# Side-chain swaps in a minibinder against MutT

The target is DNA mismatch repair protein MutT from Candidatus Woesearchaeota: MKYDNPIPTVDLVIEYEDGIVIIERAGTPKGYALPGGHVDYGESTETAAIREAKEETNLDVSNLKLIGVFSDPLRDSRGHRMSIAYSAKGMGELKRGSDAKTVQVYSLDQIPKLAFDHDDILMRYKQNENH

The starting design is a 65-residue minibinder: DEETYEVKEENYPDMFVFRIKVRRTEGGEEEEYENIFVLVREGGEWMWVKAEEVDRVIREYLASQ

Folding the sequences together gives this model.
């Protein structure tokens, strides 16, 4: 296949201390986002989610639940990236990763506007929680 | 030069298939191609399927239904 395939990534809605963990991005695009990153060769998307949560927030996550696969080709201006999104419960001491400007916990109704399509991820998370 | 996309999603109990049609105009020539993104559940966990393996994986999954 001579054309670029989508790049697999994970993003997490991490439940921690009665809120949701949100990072402030240091790089491009700037703004607020869910913790996440690439899926490495040979790892499951669940393993990638656990690894990225640790790298970006220092939290150990469990109780992963698939929110969905977000496939809009335009969701990421840097190129077509698929997001396999999970909710999870976080434990431990919250600390920002080296690539983030800040990390904070927000109540669900006070989360700022997010980068990429992460507001759509939150919307689907909320829909799942109402059941 | 222009590029547009169409995504069709096919969901199975243990496999997600996303067919991404790309239409591109380059130098007055139109080109259309399809990328396929596949996740399969193996051992209870979701695995991304490499591009060169997607046709085989889809065929084998559907034959096992």
């Amino acid at each position: 296949m001579k054309y670029d395939n989508p790049i697999p990534t994970v993003d997490l809605v991490i439940e921690y201390e009665d809120g949701i963990v949100i990072i402030e991005r240091a790089g491009t695009p700037k703004g607020y986002a869910l913790p996440g990153g690439h899926v490495d060769y040979g790892e499951s998307t669940e393993t990638a989610a656990i690894r990225e949560a640790k790298e970006e927030t220092n939290l150990d996550v469990s109780n992963l639940k698939l929110i969905g696969v977000f496939s809009d080709p335009l969701r990421d201006s840097r190129g077509h990236r698929m997001s396999i999104a999970y909710s999870a419960k976080g434990m431990g001491e919250l600390k920002r990763g080296s690539d983030a400007k800040t990390v904070q916990v927000y109540s669900l109704d006070q989360i700022p506007k997010l980068a990429f399509d992460h507001d759509d991820i939150l919307m689907r998370y909320k829909q799942n929680e109402n059941h | 030069d222009e590029e547009t996309y169409e995504v069709k999603e096919e969901n199975y109990p243990d496999m997600f298939v996303f067919r991404i049609k790309v239409r591109r105009t380059e130098g007055g020539e139109e080109e259309e191609y399809e990328n396929i993104f596949v996740l399969v559940r193996e051992g209870g966990e979701w695995m991304w399927v490499k591009a060169e393996e997607v046709d085989r994986v889809i065929r084998e999954y559907l034959a096992s239904q």

The site centers on a nonpolar patch formed by target Pro6, Pro8, Val69, Met82 and Ile84. Around it lie the target's N-terminal segment, a loop carrying Pro73, Leu74 and His80, and a polar stretch from Tyr41 to Glu46 that runs into a helix. The binder meets this surface mainly through four strands.

All structures and binding effects here are computed, with none measured experimentally. Each round starts from the parent, the best design so far.

## Round 1

Binder Tyr5 to Asp changes a first-strand residue that rests against target Pro73 and Leu74. The swap is predicted to weaken binding greatly, and the starting design remains the parent. No reliable bound arrangement emerges, so there are no new contacts to read. A short, charged side chain is probably a poor substitute for a ring covering two nonpolar residues.

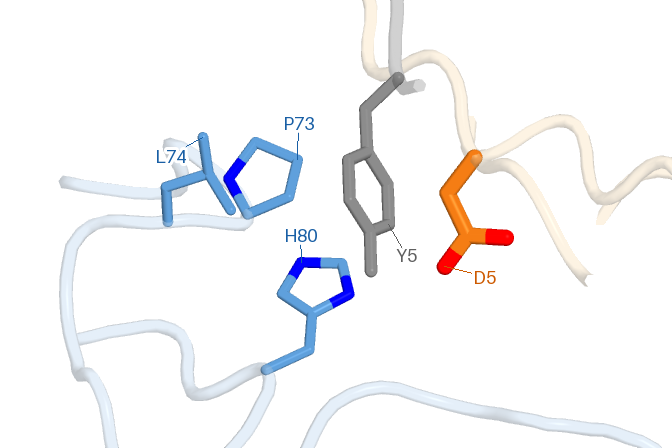
Binder Tyr5 to Asp, with the old side chain in gray, the new one in orange, and target Pro73, Leu74 and His80 in blue. The close-ups each come from a single predicted structure, whose polar contacts are dashed; the discussion ignores those that don't recur across predictions.

## Round 2

The binder's third strand takes two swaps, Tyr33 to Asn and Leu39 to Gln. Tyr33 lies against target Tyr3, and Leu39 against target Ile84. Predicted affinity decreases sharply, and both swaps are dropped. The variant cannot be placed with confidence. Each swap puts a polar amide where a more hydrophobic group sat, so either or both could be responsible.

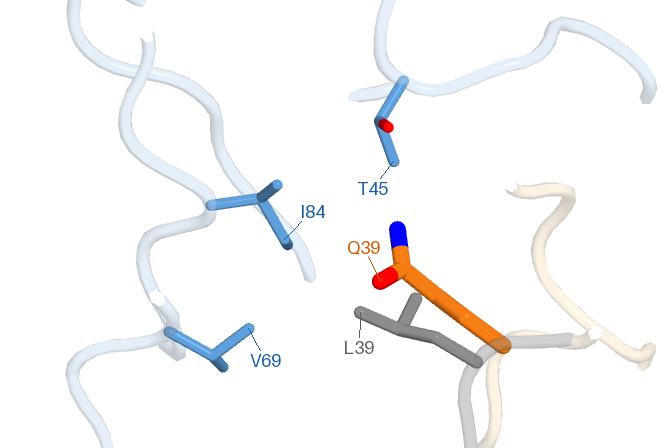
Binder Leu39 to Gln, overlaid on the parent's pose, with target Thr45, Val69 and Ile84.

## Round 3

Binder Asn35 to His is paired with Met47 to Glu. Asn35, in the third strand, hydrogen-bonds to the backbone of target Asp4 and touches Asn5. Met47, in the fourth, lies along target Gly42, Glu43 and Ser44.

The pair is computed to be strongly unfavorable, so the parent stays. The binding geometry becomes uncertain. Histidine may crowd the target's N-terminal segment, or glutamate may be repelled by target Glu43.

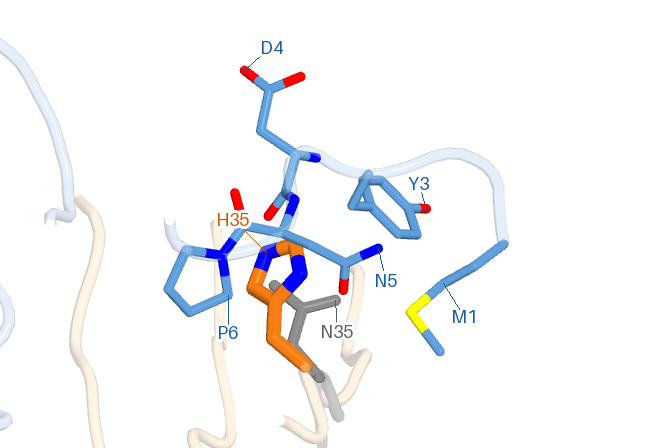
Binder Asn35 to His, overlaid on the parent's pose, near target Tyr3, Asp4, Asn5 and Pro6.

## Round 4

This round combines binder Ile20 to Val with Asn35 to Arg. Ile20 reaches target His80 from the second strand, while Asn35 meets target Asp4 and Asn5. Together the swaps are predicted to diminish binding severely, and neither is kept. No dependable complex results. Arginine might be too bulky for this spot, though the shorter side chain at position 20 could also matter.

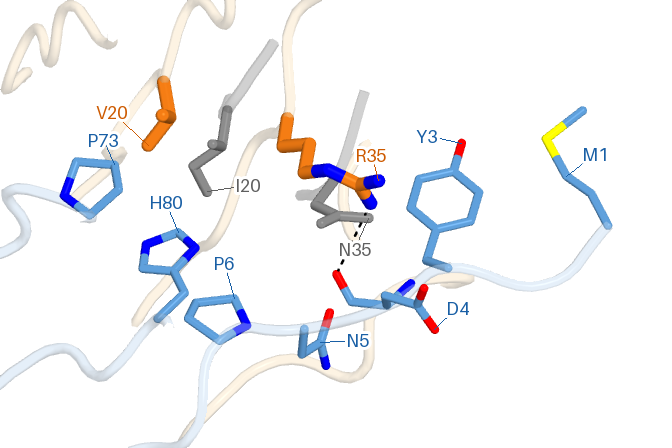
Binder Asn35 to Arg and Ile20 to Val, with target residues including Asp4, Asn5, Pro6 and His80.

## Round 5

Binder Leu39 to Phe, made alone, changes the side chain touching target Ile84. Predicted affinity decreases steeply, and leucine stays. The model finds no convincing placement for the variant. Phenylalanine is also hydrophobic, which suggests that size or shape matters here, either at the interface or within the binder's own fold.

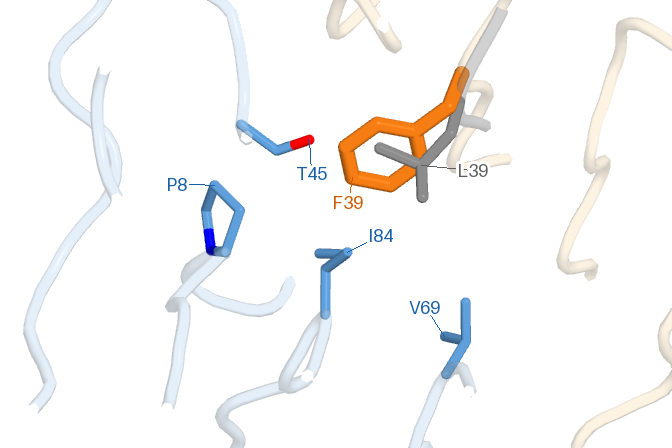
Binder Leu39 to Phe beside target Pro8, Thr45, Val69 and Ile84.

## Round 6

Binder Phe37 to Glu replaces a third-strand ring that sits among target Pro6, Pro8 and Met82. The swap is computed to be highly unfavorable and is discarded. The variant has no trustworthy bound structure. A carboxylate would probably have to shed water in this nonpolar patch without finding a polar partner in return.

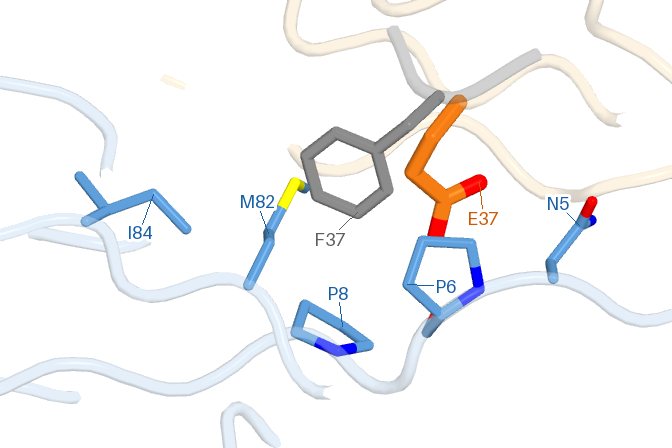
Binder Phe37 to Glu among target Asn5, Pro6, Pro8, Met82 and Ile84.

## Round 7

Binder Phe37 to His offers a different ring to the same target Pro6, Pro8 and Met82. It is predicted to weaken binding greatly, leaving the parent unchanged. How the variant would sit is unresolved. Histidine is smaller and more polar than phenylalanine, so aromatic character alone appears insufficient.

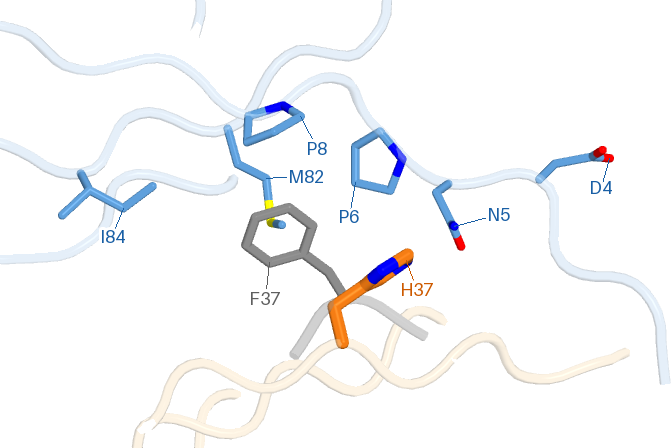
Binder Phe37 to His, with target residues including Pro6, Pro8, Met82 and Ile84.

## Round 8

Binder Phe37 to Trp again changes the contact with target Pro6, Pro8 and Met82. Predicted affinity decreases by a wide margin, and Phe37 is retained. Once more the complex is poorly defined. The indole may be too large, and the three swaps together suggest a need for a nonpolar side chain of about phenylalanine's size.

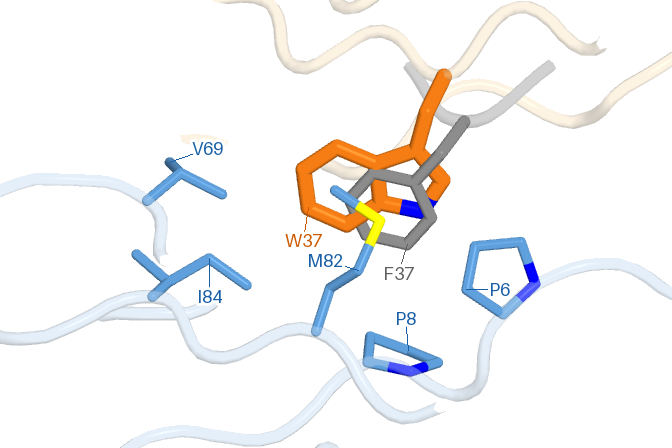
Binder Phe37 to Trp near target Pro6, Pro8, Val69, Met82 and Ile84.

## Round 9

Binder Trp48 to Tyr alters a fourth-strand residue lying against target Pro8. The swap is predicted to strengthen binding, and this variant becomes the parent. Tyr48 keeps the Pro8 contact, and binder Ile20 now also reaches target Pro6. Aromatic faces pair well with proline rings, and the smaller aromatic may preserve that pairing while letting the sheet settle closer.

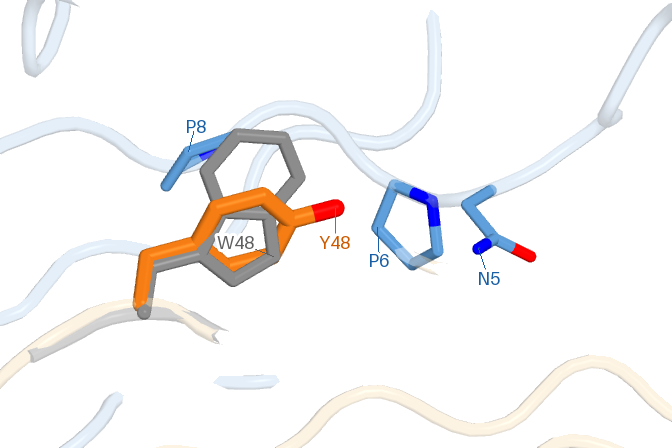
Binder Trp48 to Tyr with target Asn5, Pro6 and Pro8.

## Round 10

Binder Asn35 to Gly comes with Val54 to Ala. Asn35 hydrogen-bonds to the backbone of target Asp4 and touches Asn5, whereas Val54, in the binder's helix, has no consistent target contact. Predicted affinity increases, and both swaps join Tyr48 in the parent.

Gly35 only grazes target Asn5, while binder Phe37 gains contact with target Ile84. The Asn35 hydrogen bond is evidently dispensable in this model. Removing the side chain may let Phe37 seat more fully, but Ala54 could contribute too, and neither swap is tested alone.

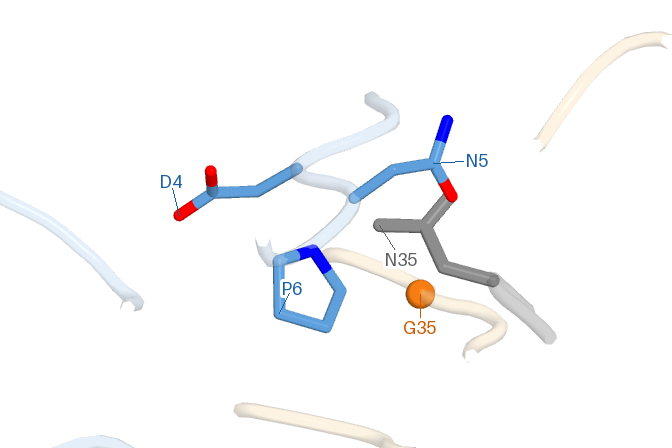
Binder Asn35 to Gly beside target Asp4, Asn5 and Pro6.

## Round 11

The binder swaps are Tyr33 to Phe and Glu45 to Lys. In the current parent, Tyr33 touches target Lys2. Binder Glu45, in the fourth strand, hydrogen-bonds to target Ser44 and lies against both it and the similarly charged Glu46.

Predicted affinity is essentially unchanged, so the parent stays. Phe33 touches target Lys2 and Asp4, Lys45 keeps both neighbors without the hydrogen bond, and binder Trp46 gains packing against target Glu46. Small gains and losses may cancel.

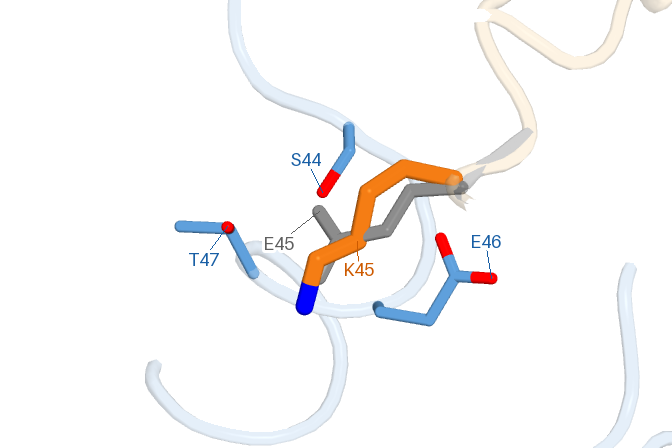
Binder Glu45 to Lys with target Ser44, Glu46 and Thr47.

## Round 12

Binder Glu45 to Lys is now made alone, at the position beside target Ser44 and Glu46. It is computed to be roughly neutral and is not adopted. Lys45 touches both residues but forms no salt bridge. Relief of charge repulsion may offset the lost hydrogen bond. Comparison with round 11 suggests that the hydroxyl of binder Tyr33 also matters little.

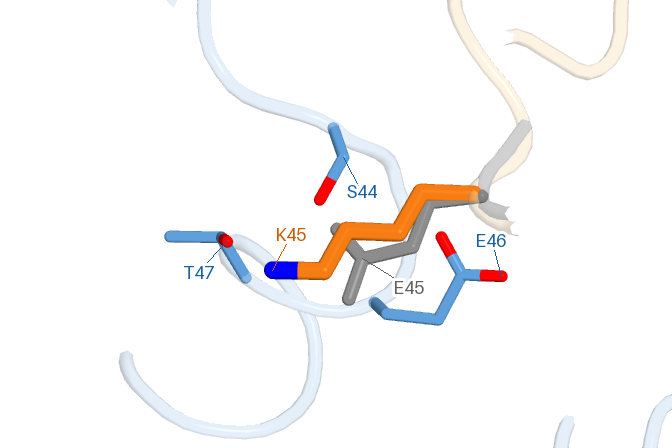
Binder Glu45 to Lys next to target Ser44, Glu46 and Thr47.

## Round 13

Binder Leu39 to Val and Glu45 to Ala change the residues facing target Ile84 and target Ser44 and Glu46, respectively. The pair is predicted to diminish binding greatly and is set aside.

Val39 still touches Ile84, while Ala45 only brushes Glu46. Binder Met47 loses target Glu43. Meanwhile binder Tyr5 gains target His80, binder Trp46 gains packing against target Glu46, and binder Arg24 forms a salt bridge with target Asp4. These contacts do not readily explain so large a loss, and neither swap can be singled out.

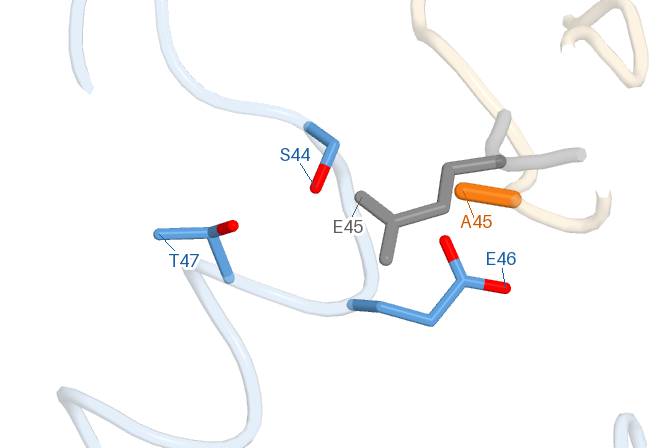
Binder Glu45 to Ala near target Ser44, Glu46 and Thr47.

## Round 14

Binder Tyr5 to Met is combined with Met47 to Gln. Tyr5 covers target Pro73 and Leu74, and Met47 now lies along target Glu43 and Ser44. Predicted affinity decreases sharply, and the parent is kept. The variant's position on the target is uncertain. As in round 1, losing the ring at position 5 may be costly, but so may the added polarity at position 47.

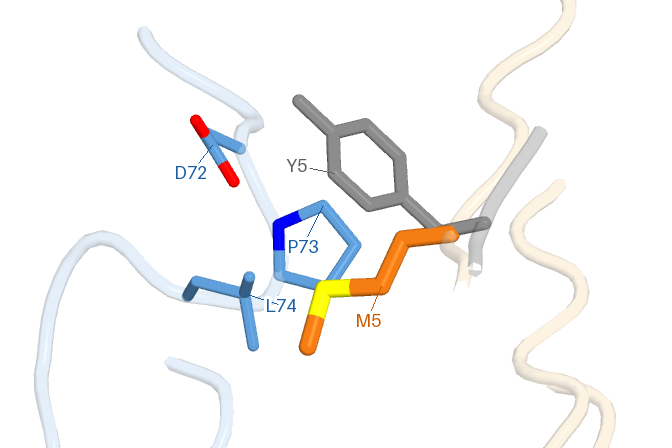
Binder Tyr5 to Met, overlaid on the parent's pose, with target Asp72, Pro73 and Leu74.

## Round 15

Binder Ser64 to Ala changes a helix residue near the C-terminus that makes no lasting contact with the target. The swap is predicted to leave binding about the same and is not carried forward. Ala64 likewise has no regular target partner, which probably explains the lack of effect.

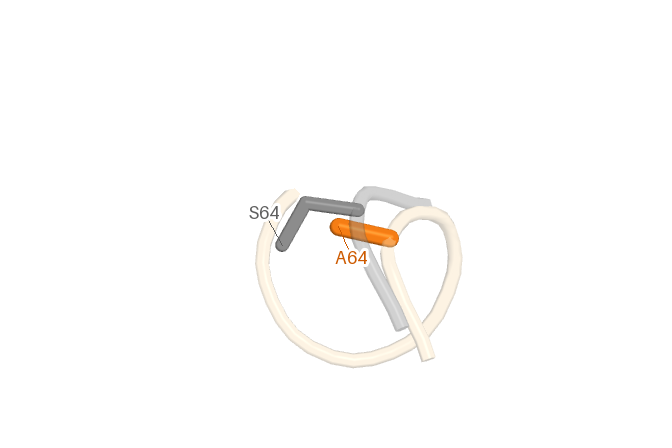
Binder Ser64 to Ala, with no target residue near enough to be drawn.

## Round 16

Binder Tyr5 to Asn accompanies Trp46 to Ser. Tyr5 rests on target Pro73 and Leu74. Trp46, in the fourth strand, hydrogen-bonds through its backbone to target Thr45 and Glu46, including a backbone-to-backbone bond with Thr45.

The combination is computed to be strongly unfavorable and is dropped. No credible binding mode appears. Loss of the Tyr5 ring could be enough. Serine can in principle make the same backbone bonds, but it may hold the strand in place less well than tryptophan.

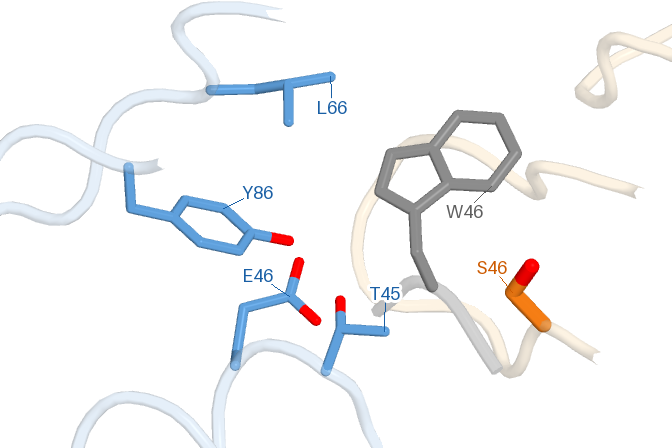
Binder Trp46 to Ser, overlaid on the parent's pose, with target Thr45, Glu46, Leu66 and Tyr86.

## Round 17

Two binder neighbors change, Trp46 to Gln and Met47 to Leu. The Trp46 backbone bonds to target Thr45 and Glu46, and Met47 touches target Glu43 and Ser44. The swaps are predicted to weaken binding severely, so the parent stands. The resulting complex is too uncertain to interpret. Losing the indole or introducing a branched side chain might disturb how this strand meets the target.

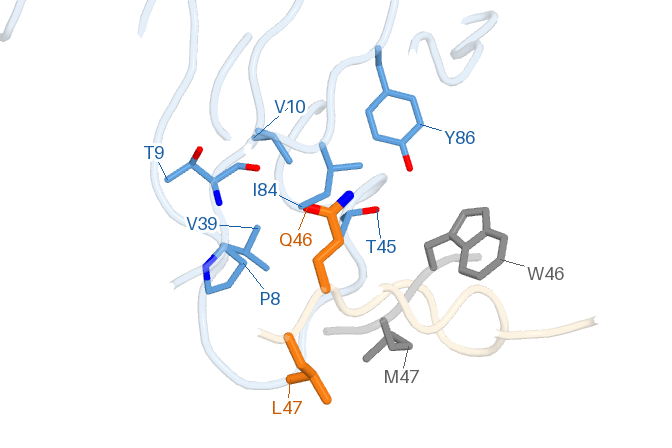
Binder Trp46 to Gln and Met47 to Leu, with target residues including Pro8, Thr45, Ile84 and Tyr86.

## Round 18

Binder Phe16 to Met changes a second-strand residue that touches target Leu66 in the starting design but has no consistent contact in the parent. The swap is predicted to boost binding, and the variant becomes the parent. Met16 rests against target Val69, while binder Leu39 loses its contact with target Ile84. Flexible methionine may reach a nonpolar surface that the rigid ring misses.

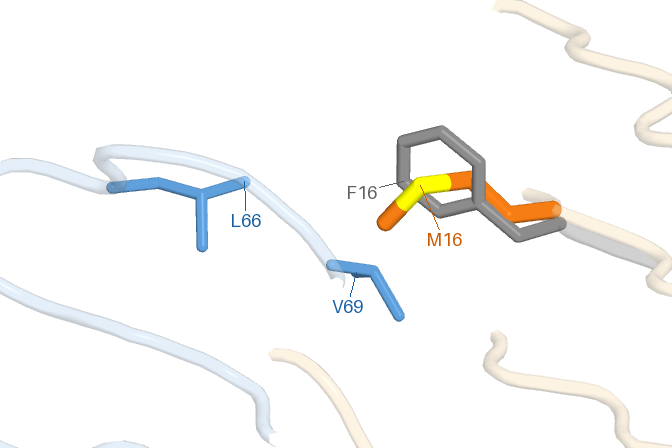
Binder Phe16 to Met with target Leu66 and Val69.

## The resulting design

The best design overall carries Phe16 to Met, Asn35 to Gly, Trp48 to Tyr and Val54 to Ala. Its predicted affinity increases greatly over the start, and its interface is modelled with confidence.

Its sequence is: DEETYEVKEENYPDMMVFRIKVRRTEGGEEEEYEGIFVLVREGGEWMYVKAEEADRVIREYLASQ

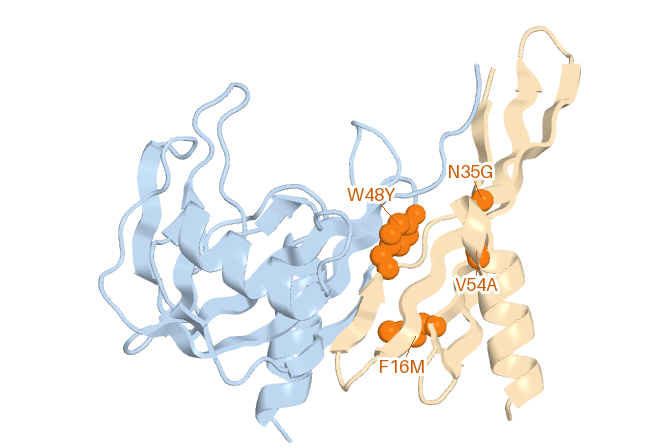
The whole final complex, with the target in pale blue, the binder in pale orange and the side chains that differ from the start as orange spheres.

## What this target wants from a binder

The predictions favor closely fitted nonpolar side chains over the central patch. Binder Phe37 covers target Pro6, Pro8, Met82 and Ile84, and Glu, His and Trp are all strongly disfavored there. Around it, tyrosine is preferred to tryptophan at binder position 48, against target Pro8, and methionine to phenylalanine at 16, against target Val69. Binder Phe18 and Ile20 extend this surface, though neither is tested alone. Leucine is the safest choice at 39 even though its Ile84 contact is gone in the final model: phenylalanine is disfavored, as are the pairs containing glutamine or valine.

At the edges, the predictions favor keeping binder Tyr5 over target Pro73 and Leu74, and binder Trp46 and Met47 along target Glu43 to Glu46, where backbone hydrogen bonds join the chains. Glycine at binder position 35 is favored together with Ala54, while pairs placing histidine or arginine at 35 are disfavored. The evidence for positions 35, 46 and 47 comes entirely from paired swaps.

Phe33, Lys45 and Ala64 in the binder appear tolerated, with no predicted gain. The changes to avoid are those that put charge or polarity against the target's nonpolar surfaces, or add bulk at binder positions 37 and 39.